The target is a type I restriction enzyme R protein N-terminal domain-containing protein from Cytophagales, and the binder is a 67-residue minibinder. All structures and outcomes here come from computation, not measurement.

Target sequence: MPSSFLWEIYVMKDLVAQLSEVTLNLPSYTMNIEKGDQGKYFVFDPIRKKKLLLTPEEWVRQHITHYLVEHMKYPGSLISLEKGLKYNALQKRFDILVLDRSGASFFLIECKAPDVKLSQRTVEQVCVYNNKFNAPYICISNGRMHFCLKKDLQTGKYSQISHFPEFEQNQ

Starting design: VVWPKGVSDNPDEAFRLFEKQQDEEEARFARENPLSWREQFELFLEFIDEAEKRGGKGAKELLEELQ

The predicted pose of the binder on its target:
């Protein structure tokens, strides 16, 4: 049994309370969260239709996907979240990949925990990774700041945009 | 969702501008939300918990010495 001092520290480490105190640059919403053993939390992911361990990065990912679906009217069925691929710890992963209606890559998003500063290295790594998908839009985000680029598919050059891309009007 | 003003067609210039804006946000975040301090504290607590598993003695003493 942990000492009373350690028990007080565990009580102070309520992850949901800590994450909820962080102001994101995304609309808040009521996340479907269950408390598990040992201070763990699980969130229901409506896109993957399963419970996931809640982490600071997953908190950001869930906020972004919620915004894309509920506010920007992205079809949830075209959002792919990397799941079930178990390579080594260095495996290639995308956090969020949105497909267009033809099944081609549309928008590739890399999520970071809210306390992680976004770096030029992260931008470069996502751009290199996008050579595989050739999505016309990419973004990196820690939920507080978003850095989005548009790729000119003819030249391969990136330029900054100041919005998430619109998913076509007649979707 | 709030987007910083000013975009650039030059991706290197765009990220440099973004970094300056991010530095301001990081300063605000650090004042209001010391999550990085809590991560360091969490690693410290894992160290104490591991010491208790190995014998239990000294966890409270180790914590007092480090504070």
């Amino acid at each position: 049994m942990p000492s009373s001092f350690l028990w007080e520290i565990y009580v102070m480490k309520d992850l949901v309370a800590q994450l909820s105190e962080v102001t994101l640059n995304l609309p808040s919403y009521t996340m479907n969260i269950e408390k598990g053993d040992q201070g763990k939390y699980f969130v229901f992911d409506p896109i993957r239709k399963k419970k996931l361990l809640l982490t600071p990065e997953e908190w950001v990912r869930q906020h972004i996907t919620h915004y894309l679906v509920e506010h920007m009217k992205y079809p949830g069925s075209l959002i792919s979240l990397e799941k079930g691929l178990k390579y080594n710890a260095l495996q290639k992963r995308f956090d969020i990949l949105v497909l267009d209606r033809s099944g081609a890559s549309f928008f590739l998003i890399e999520c970071k925990a809210p306390d992680v500063k976004l770096s030029q290295r992260t931008v470069e790594q996502v751009c290199v990774y996008n050579n595989k998908f050739n999505a016309p839009y990419i973004c990196i985000s820690n939920g507080r700041m978003h850095f989005c680029l548009k790729k000119d598919l003819q030249t391969g050059k990136y330029s900054q945009i100041s919005h998430f891309p619109e998913f076509e009007q007649n979707q | 969702v709030v987007w910083p003003k000013g975009v650039s067609d030059n991706p290197d210039e765009a990220f440099r501008l973004f970094e300056k804006q991010q530095d301001e946000e990081e300063a605000r975040f650090a004042r209001e939300n010391p999550l990085s301090w809590r991560e360091q504290f969490e690693l410290f607590l894992e160290f104490i918990d591991e010491a208790e598993k190995r014998g239990g003695k000294g966890a409270k003493e180790l914590l007092e010495e480090l504070q």

The binder starts with a loop that lies across the target, its W3 resting against target H146, C148 and S162 to F164. Helix 1 supplies most of the remaining interface. Its F15, F18 and F29 cover largely nonpolar patches, while its D23, E25 and E26 form salt bridges with target K117 or R144. Helix 2 makes little steady contact, apart from L63 against target F5. Each trial mutates the best design so far, called the parent.

Trial 1. What does F15L-style trimming of an aromatic side chain do, here as F15→L + L35→M?

Result: Predicted binding is weaker. In the parent, binder F15 lies against target S119, Q120, V123 and F147, while loop residue 35 has no lasting contact. The variant cannot be placed reliably. Leucine may cover this patch less well than a ring, though the two mutations are not tested separately.

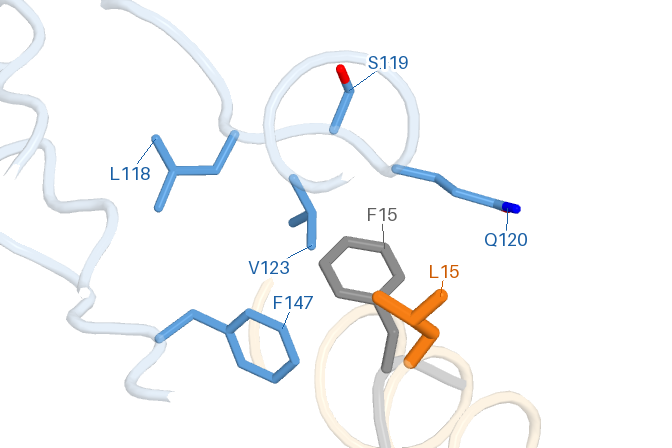
F15→L near target S119, Q120, V123 and F147, with the old side chain gray, the new one orange and target residues blue. Only one of the repeated predictions is pictured each time, with dashes for its possible hydrogen bonds; a bond that most other predictions lack is treated as absent in the text.

Trial 2. How does the design respond to E26→I in helix 1?

Result: Computed binding goes down. Binder E26 leans on target K117 and forms a salt bridge with R144. Isoleucine cannot pair with a charge, which plausibly explains the drop, although the variant's position is too uncertain to inspect.

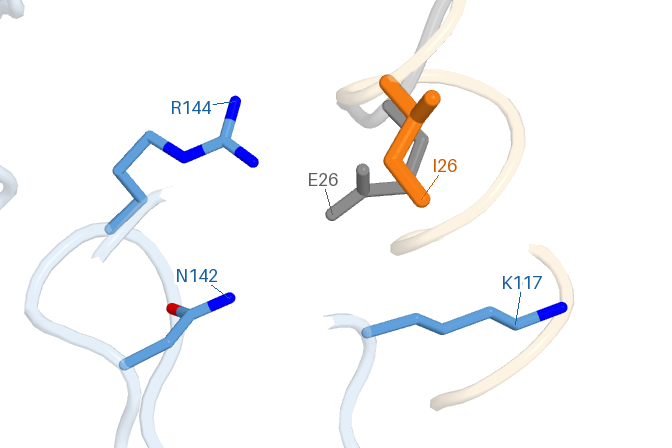
E26→I beside target K117, N142 and R144.

Trial 3. What follows from Q22→D + L35→Y?

Result: The design is far less likely to bind, by the model, and has no dependable placement. Binder Q22 fits among target K117, L118 and M145 and hydrogen-bonds to the L118 backbone. Aspartate is shorter and lacks the amide hydrogen-bond donor. That makes it the likelier cause, since L35 holds no steady contact.

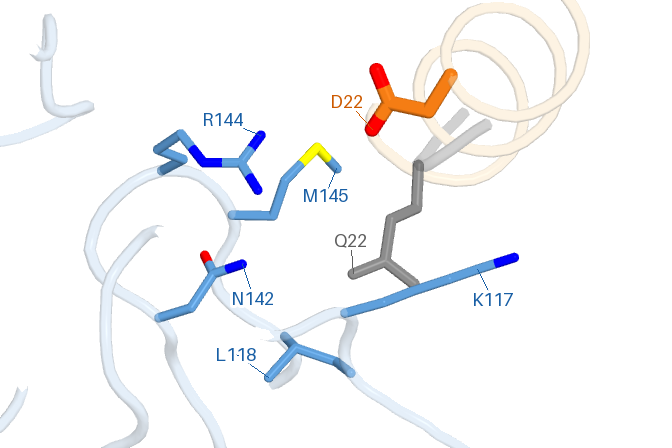
Q22→D laid onto the parent's pose, near target K117, L118 and M145.

Trial 4. What happens with E26→D + F41→L?

Result: Predicted binding is about the same, and the parent stays. The binder shifts, and D26 keeps the salt bridge to target R144 while giving up the contact with K117. Position 41, in helix 2, has no regular contact before or after. Beside trial 2, this suggests that charge matters more than length at 26.

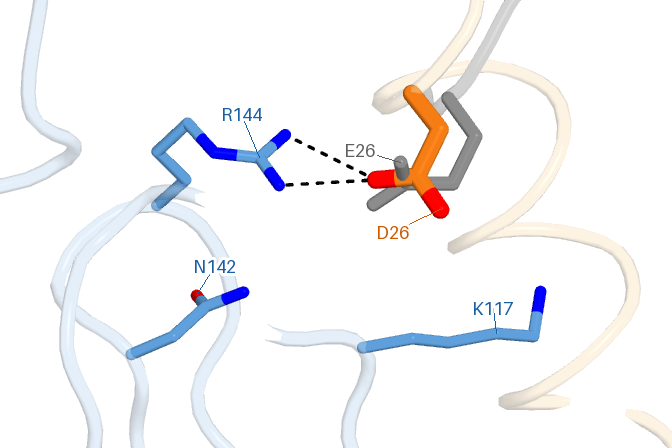
E26→D with target K117, N142 and R144.

Trial 5. What is the effect of F29→G, late in helix 1?

Result: Computed binding falls sharply, and the model finds no clear way to seat the binder. The F29 ring lies against target V22, D115 and R144. Glycine removes that whole contact surface and also favors helices poorly, so both packing and helix stability may suffer.

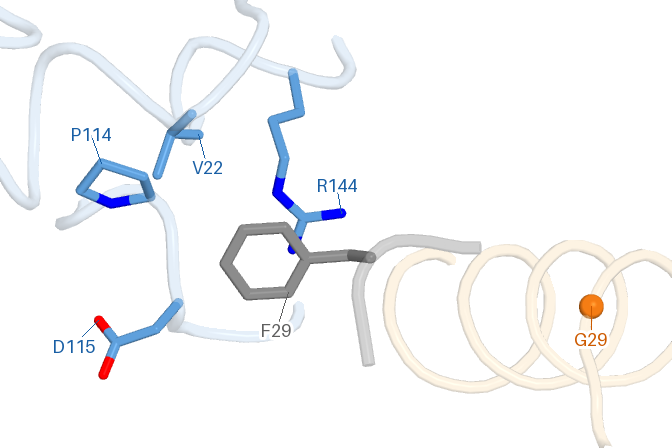
F29→G superimposed on the parent's pose, with target V22, P114, D115 and R144.

Trial 6. How do two polar replacements, F15→K + F29→Q, fare?

Result: Predicted binding is much weaker, with no trustworthy arrangement of the complex. The binder loses one ring beside target V123 and F147 and another beside V22 and R144. Flexible polar side chains are probably poor substitutes on these surfaces, but each mutation's share is unknown.

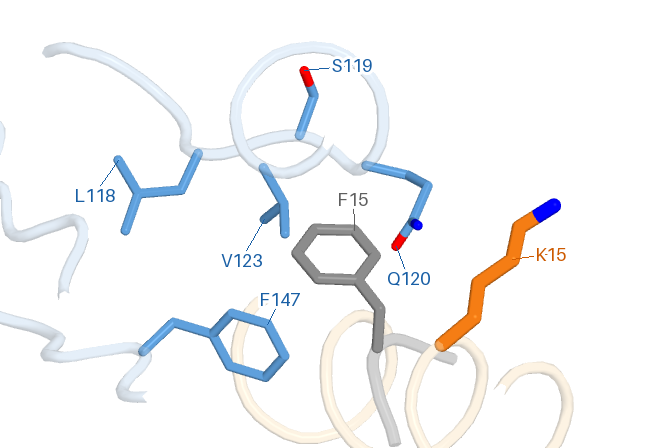
F15→K next to target S119, Q120, V123 and F147.

Trial 7. Where does F18→R + D49→S lead?

Result: By the model, the variant is much less likely to bind, and its placement is uncertain. Binder F18 nestles against target L118, M145, H146 and F147, whereas D49 makes no steady contact in this parent. Putting a charge into that largely hydrophobic patch is the more probable cause.

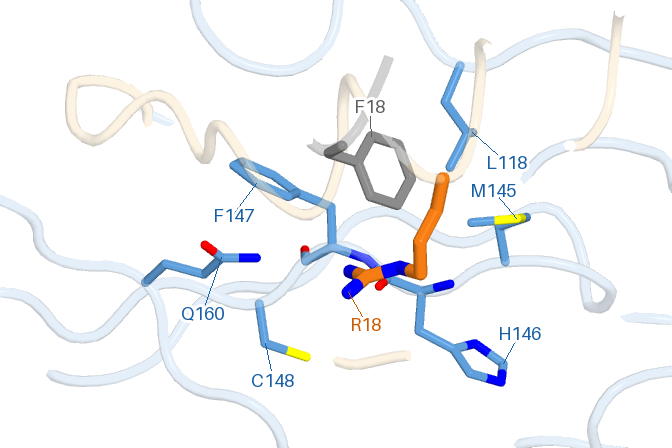
F18→R overlaid on the parent's pose, among target L118, M145, H146 and F147.

Trial 8. What about F29→G + I48→V?

Result: Computed binding goes down steeply, again without a reliable pose. Binder I48, in helix 2, has no lasting contact here. Trial 5 shows that removing the F29 ring is enough for such a fall, and the smaller residue at 48 does not rescue it.

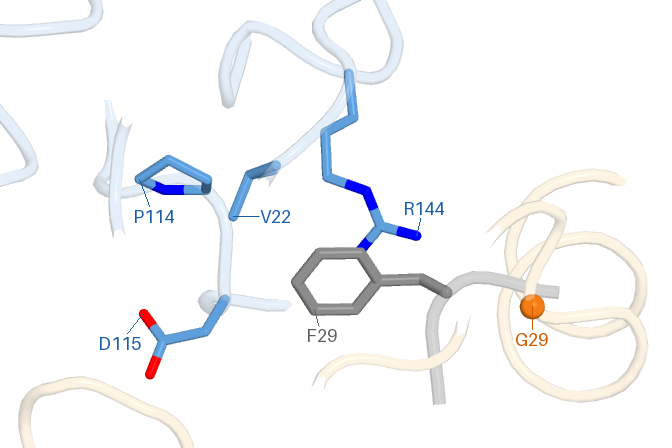
F29→G near target V22, P114, D115 and R144.

Trial 9. What does Q21→E do in helix 1?

Result: Predicted binding is stronger, and this variant becomes the parent. Both glutamine and glutamate only graze target M145, and a backbone hydrogen bond between binder S8 and target Q160 is lost. The contacts do not explain the gain. Extra negative charge might suit a face bearing target K117 and R144, but no new salt bridge appears.

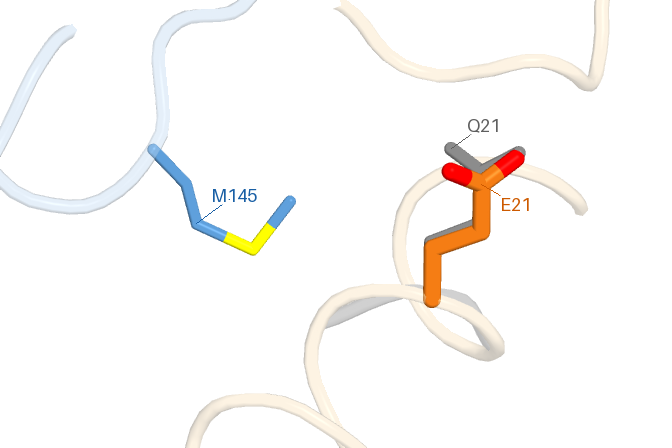
Q21→E beside target M145.

Trial 10. How does the new parent take E26→I + A51→L?

Result: The variant is less likely to bind, by the model. Binder I26 touches target K117, but the salt bridge from 26 to R144 is gone, and position 51 makes no steady contact either way. As the binder shifts, its E19 gains a salt bridge to K117 and its E25 stops lying against R144. The new charge pair apparently does not make up for the losses.

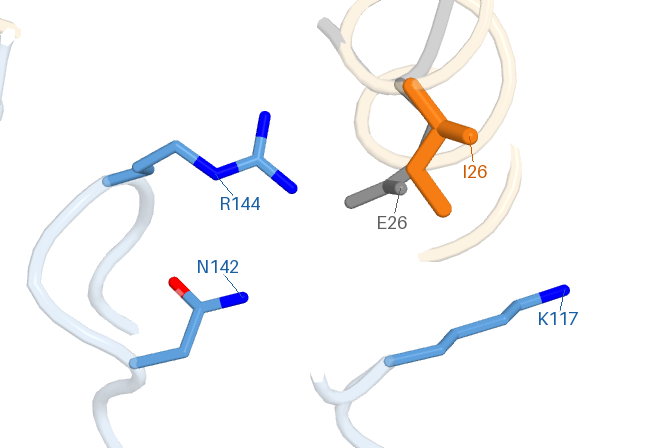
E26→I facing target K117, N142 and R144.

Trial 11. What comes of V7→I + P11→K, in the first loop and at the start of helix 1?

Result: Computed binding goes up, and both mutations are carried forward. Binder V7 only brushes target Q160 and S162 in the parent, whereas I7 settles against Q160. Binder P11 contacts target Y158, while K11 also reaches V123, C127 and L149 and forms a salt bridge with E124. Lysine's long hydrocarbon stem and charged tip seem suited to this mixed surface, though neither mutation is tested alone.

Elsewhere, the backbone bond from binder S8 to target Q160 returns. The gain comes despite binder D12 approaching the like-charged target E124, and despite the loss of contacts from binder R38 to target D115 and binder L63 to target F5.

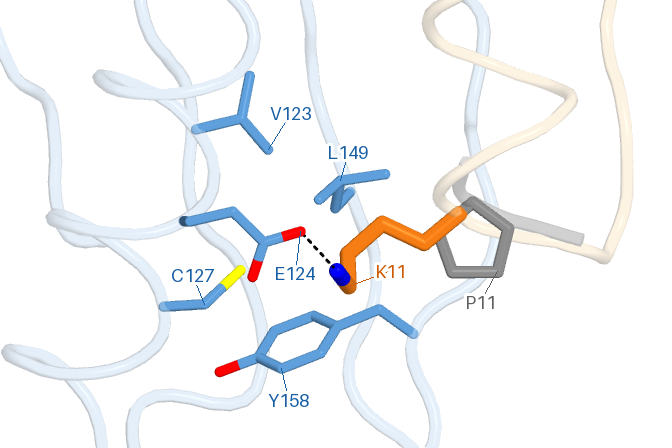
P11→K with target V123, E124, C127, L149 and Y158.

Trial 12. What is the outcome of E25→Y + W37→F?

Result: Predicted binding hardly changes, so neither mutation is kept. Binder Y25 still lies against target R144 and M145 but cannot form the salt bridge. In a shifted pose, F37 meets target T23, P56 and P114, where W37 had no steady contact. Binder E19 and R38 gain contacts while E26 and F29 lose some, so gains and losses may cancel.

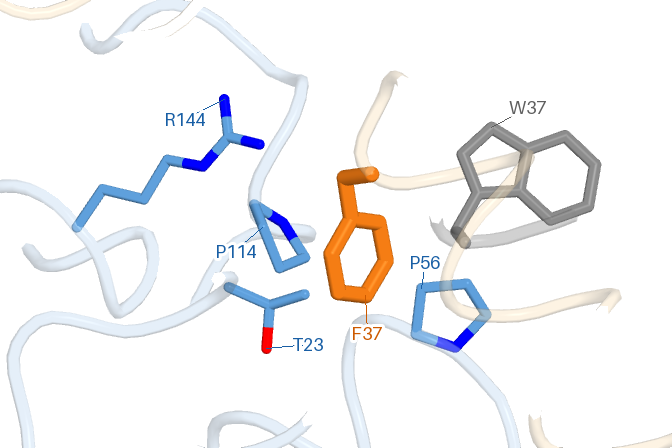
W37→F with the old binder laid onto the new pose, near target T23, P56 and P114.

Trial 13. What happens after G6→K + L62→E?

Result: The model makes this design more likely to bind, and it becomes the parent. Loop position 6 skims target Q160 before and after, and position 62 in helix 2 has no steady contact in either design. The interface offers no clear explanation. A less flexible loop or a more polar helix surface could contribute.

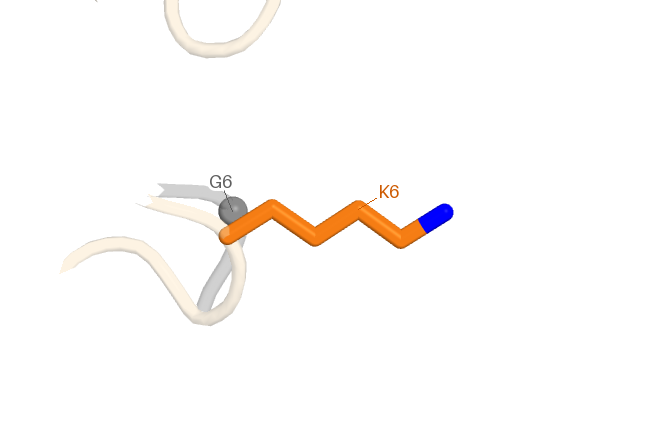
G6→K, with no target residue close enough to be drawn.

Trial 14. How does the small polar replacement Q22→S do?

Result: Predicted binding is far weaker, and the binder cannot be positioned with confidence. Serine can hydrogen-bond, but it is probably too short to reach the target L118 backbone or fill the space between K117 and M145. This isolates position 22 and fits trial 3, which also shortens the side chain.

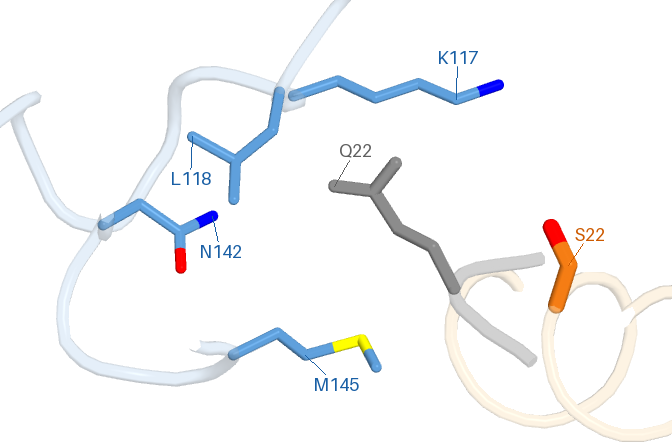
Q22→S placed on the parent's pose, with target K117, L118, N142 and M145.

Trial 15. What does V1→T do at the binder's tip?

Result: Computed binding goes down. Binder V1 rests on target L26 and Y67, but T1 only brushes these and nearby N25, P27 and H146. Threonine has nearly valine's shape, with a hydroxyl replacing a methyl group, so this spot appears to prefer a nonpolar side chain.

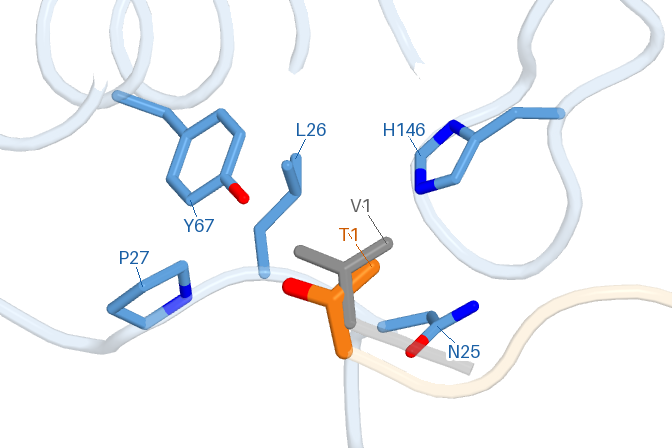
V1→T near target N25, L26, P27, Y67 and H146.

Trial 16. What follows from F47→R in helix 2?

Result: Predicted binding is stronger, and R47 joins the parent. Binder F47 has no steady contact, while R47 lies against target L15, presumably through its hydrocarbon stem. The pose shifts too. Binder E19 forms a salt bridge with target K117, F29 trades target V22 and D115 for T23, and E25 no longer lies against R144. The benefit may come from this reseating as much as from the new contact.

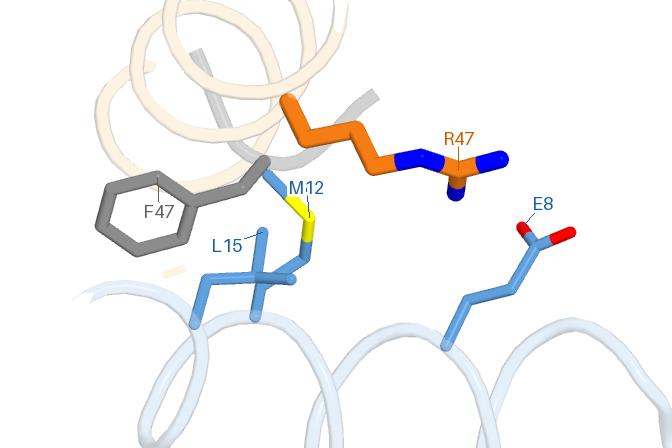
F47→R with the old binder laid onto the new pose, beside target E8, M12 and L15.

Trial 17. How does E26→I fare in this parent?

Result: The design becomes far less likely to bind, by the model, and loses any dependable pose. Here binder E26 contributes its salt bridge to target R144 without leaning on K117, which points to the lost charge as the cause.

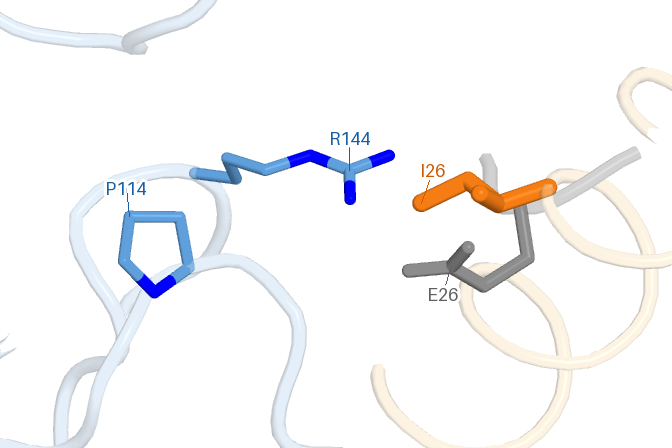
E26→I laid onto the parent's pose, near target P114 and R144.

The best design overall comes from trial 16 and carries G6→K + V7→I + P11→K + Q21→E + F47→R + L62→E. Its predicted binding is far stronger than the starting design's, and its interface is modelled with confidence.

Final design: VVWPKKISDNKDEAFRLFEKEQDEEEARFARENPLSWREQFELFLERIDEAEKRGGKGAKEELEELQ

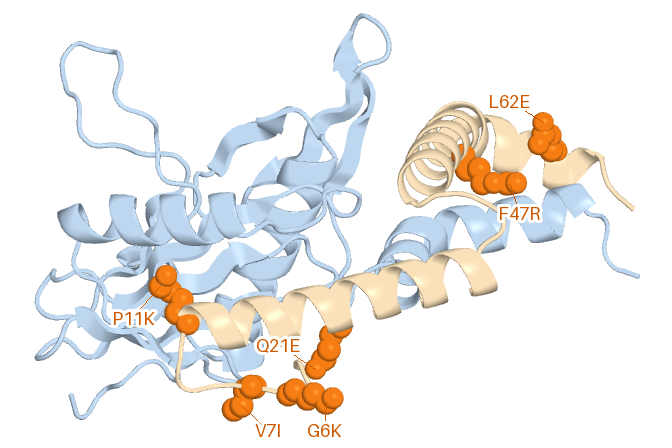
The whole final complex, with the target pale blue, the binder pale orange and side chains that differ from the start as orange spheres.

The predictions favor a binder whose first helix carries the interface with aromatic rings and well-placed polar groups. Binder F15 and F18 cover the patch around target L118, V123 and F147, and F29 lies by target T23 and R144. The evidence is most direct for F29, since the other two change only in pairs. Position 22 calls for glutamine's reach to the target L118 backbone, and 26 for an acid facing R144. Binder E19, D23 and E25 add further salt bridges to K117 or R144.

At the binder's N-terminal end, the model prefers nonpolar valine at 1 and favors I7 together with the long K11. Along helix 2 it favors R47 against target L15. In the final complex, binder W37, F41, F44 and I48 also cover a surface that includes target L19, I33, Y41, P56 and W59, though their individual worth in that pose is untested.

The changes to avoid, by these predictions, are shrinking the helix 1 rings or making them polar, shortening Q22, replacing the acid at 26 with a hydrophobic residue, and putting a hydroxyl at position 1.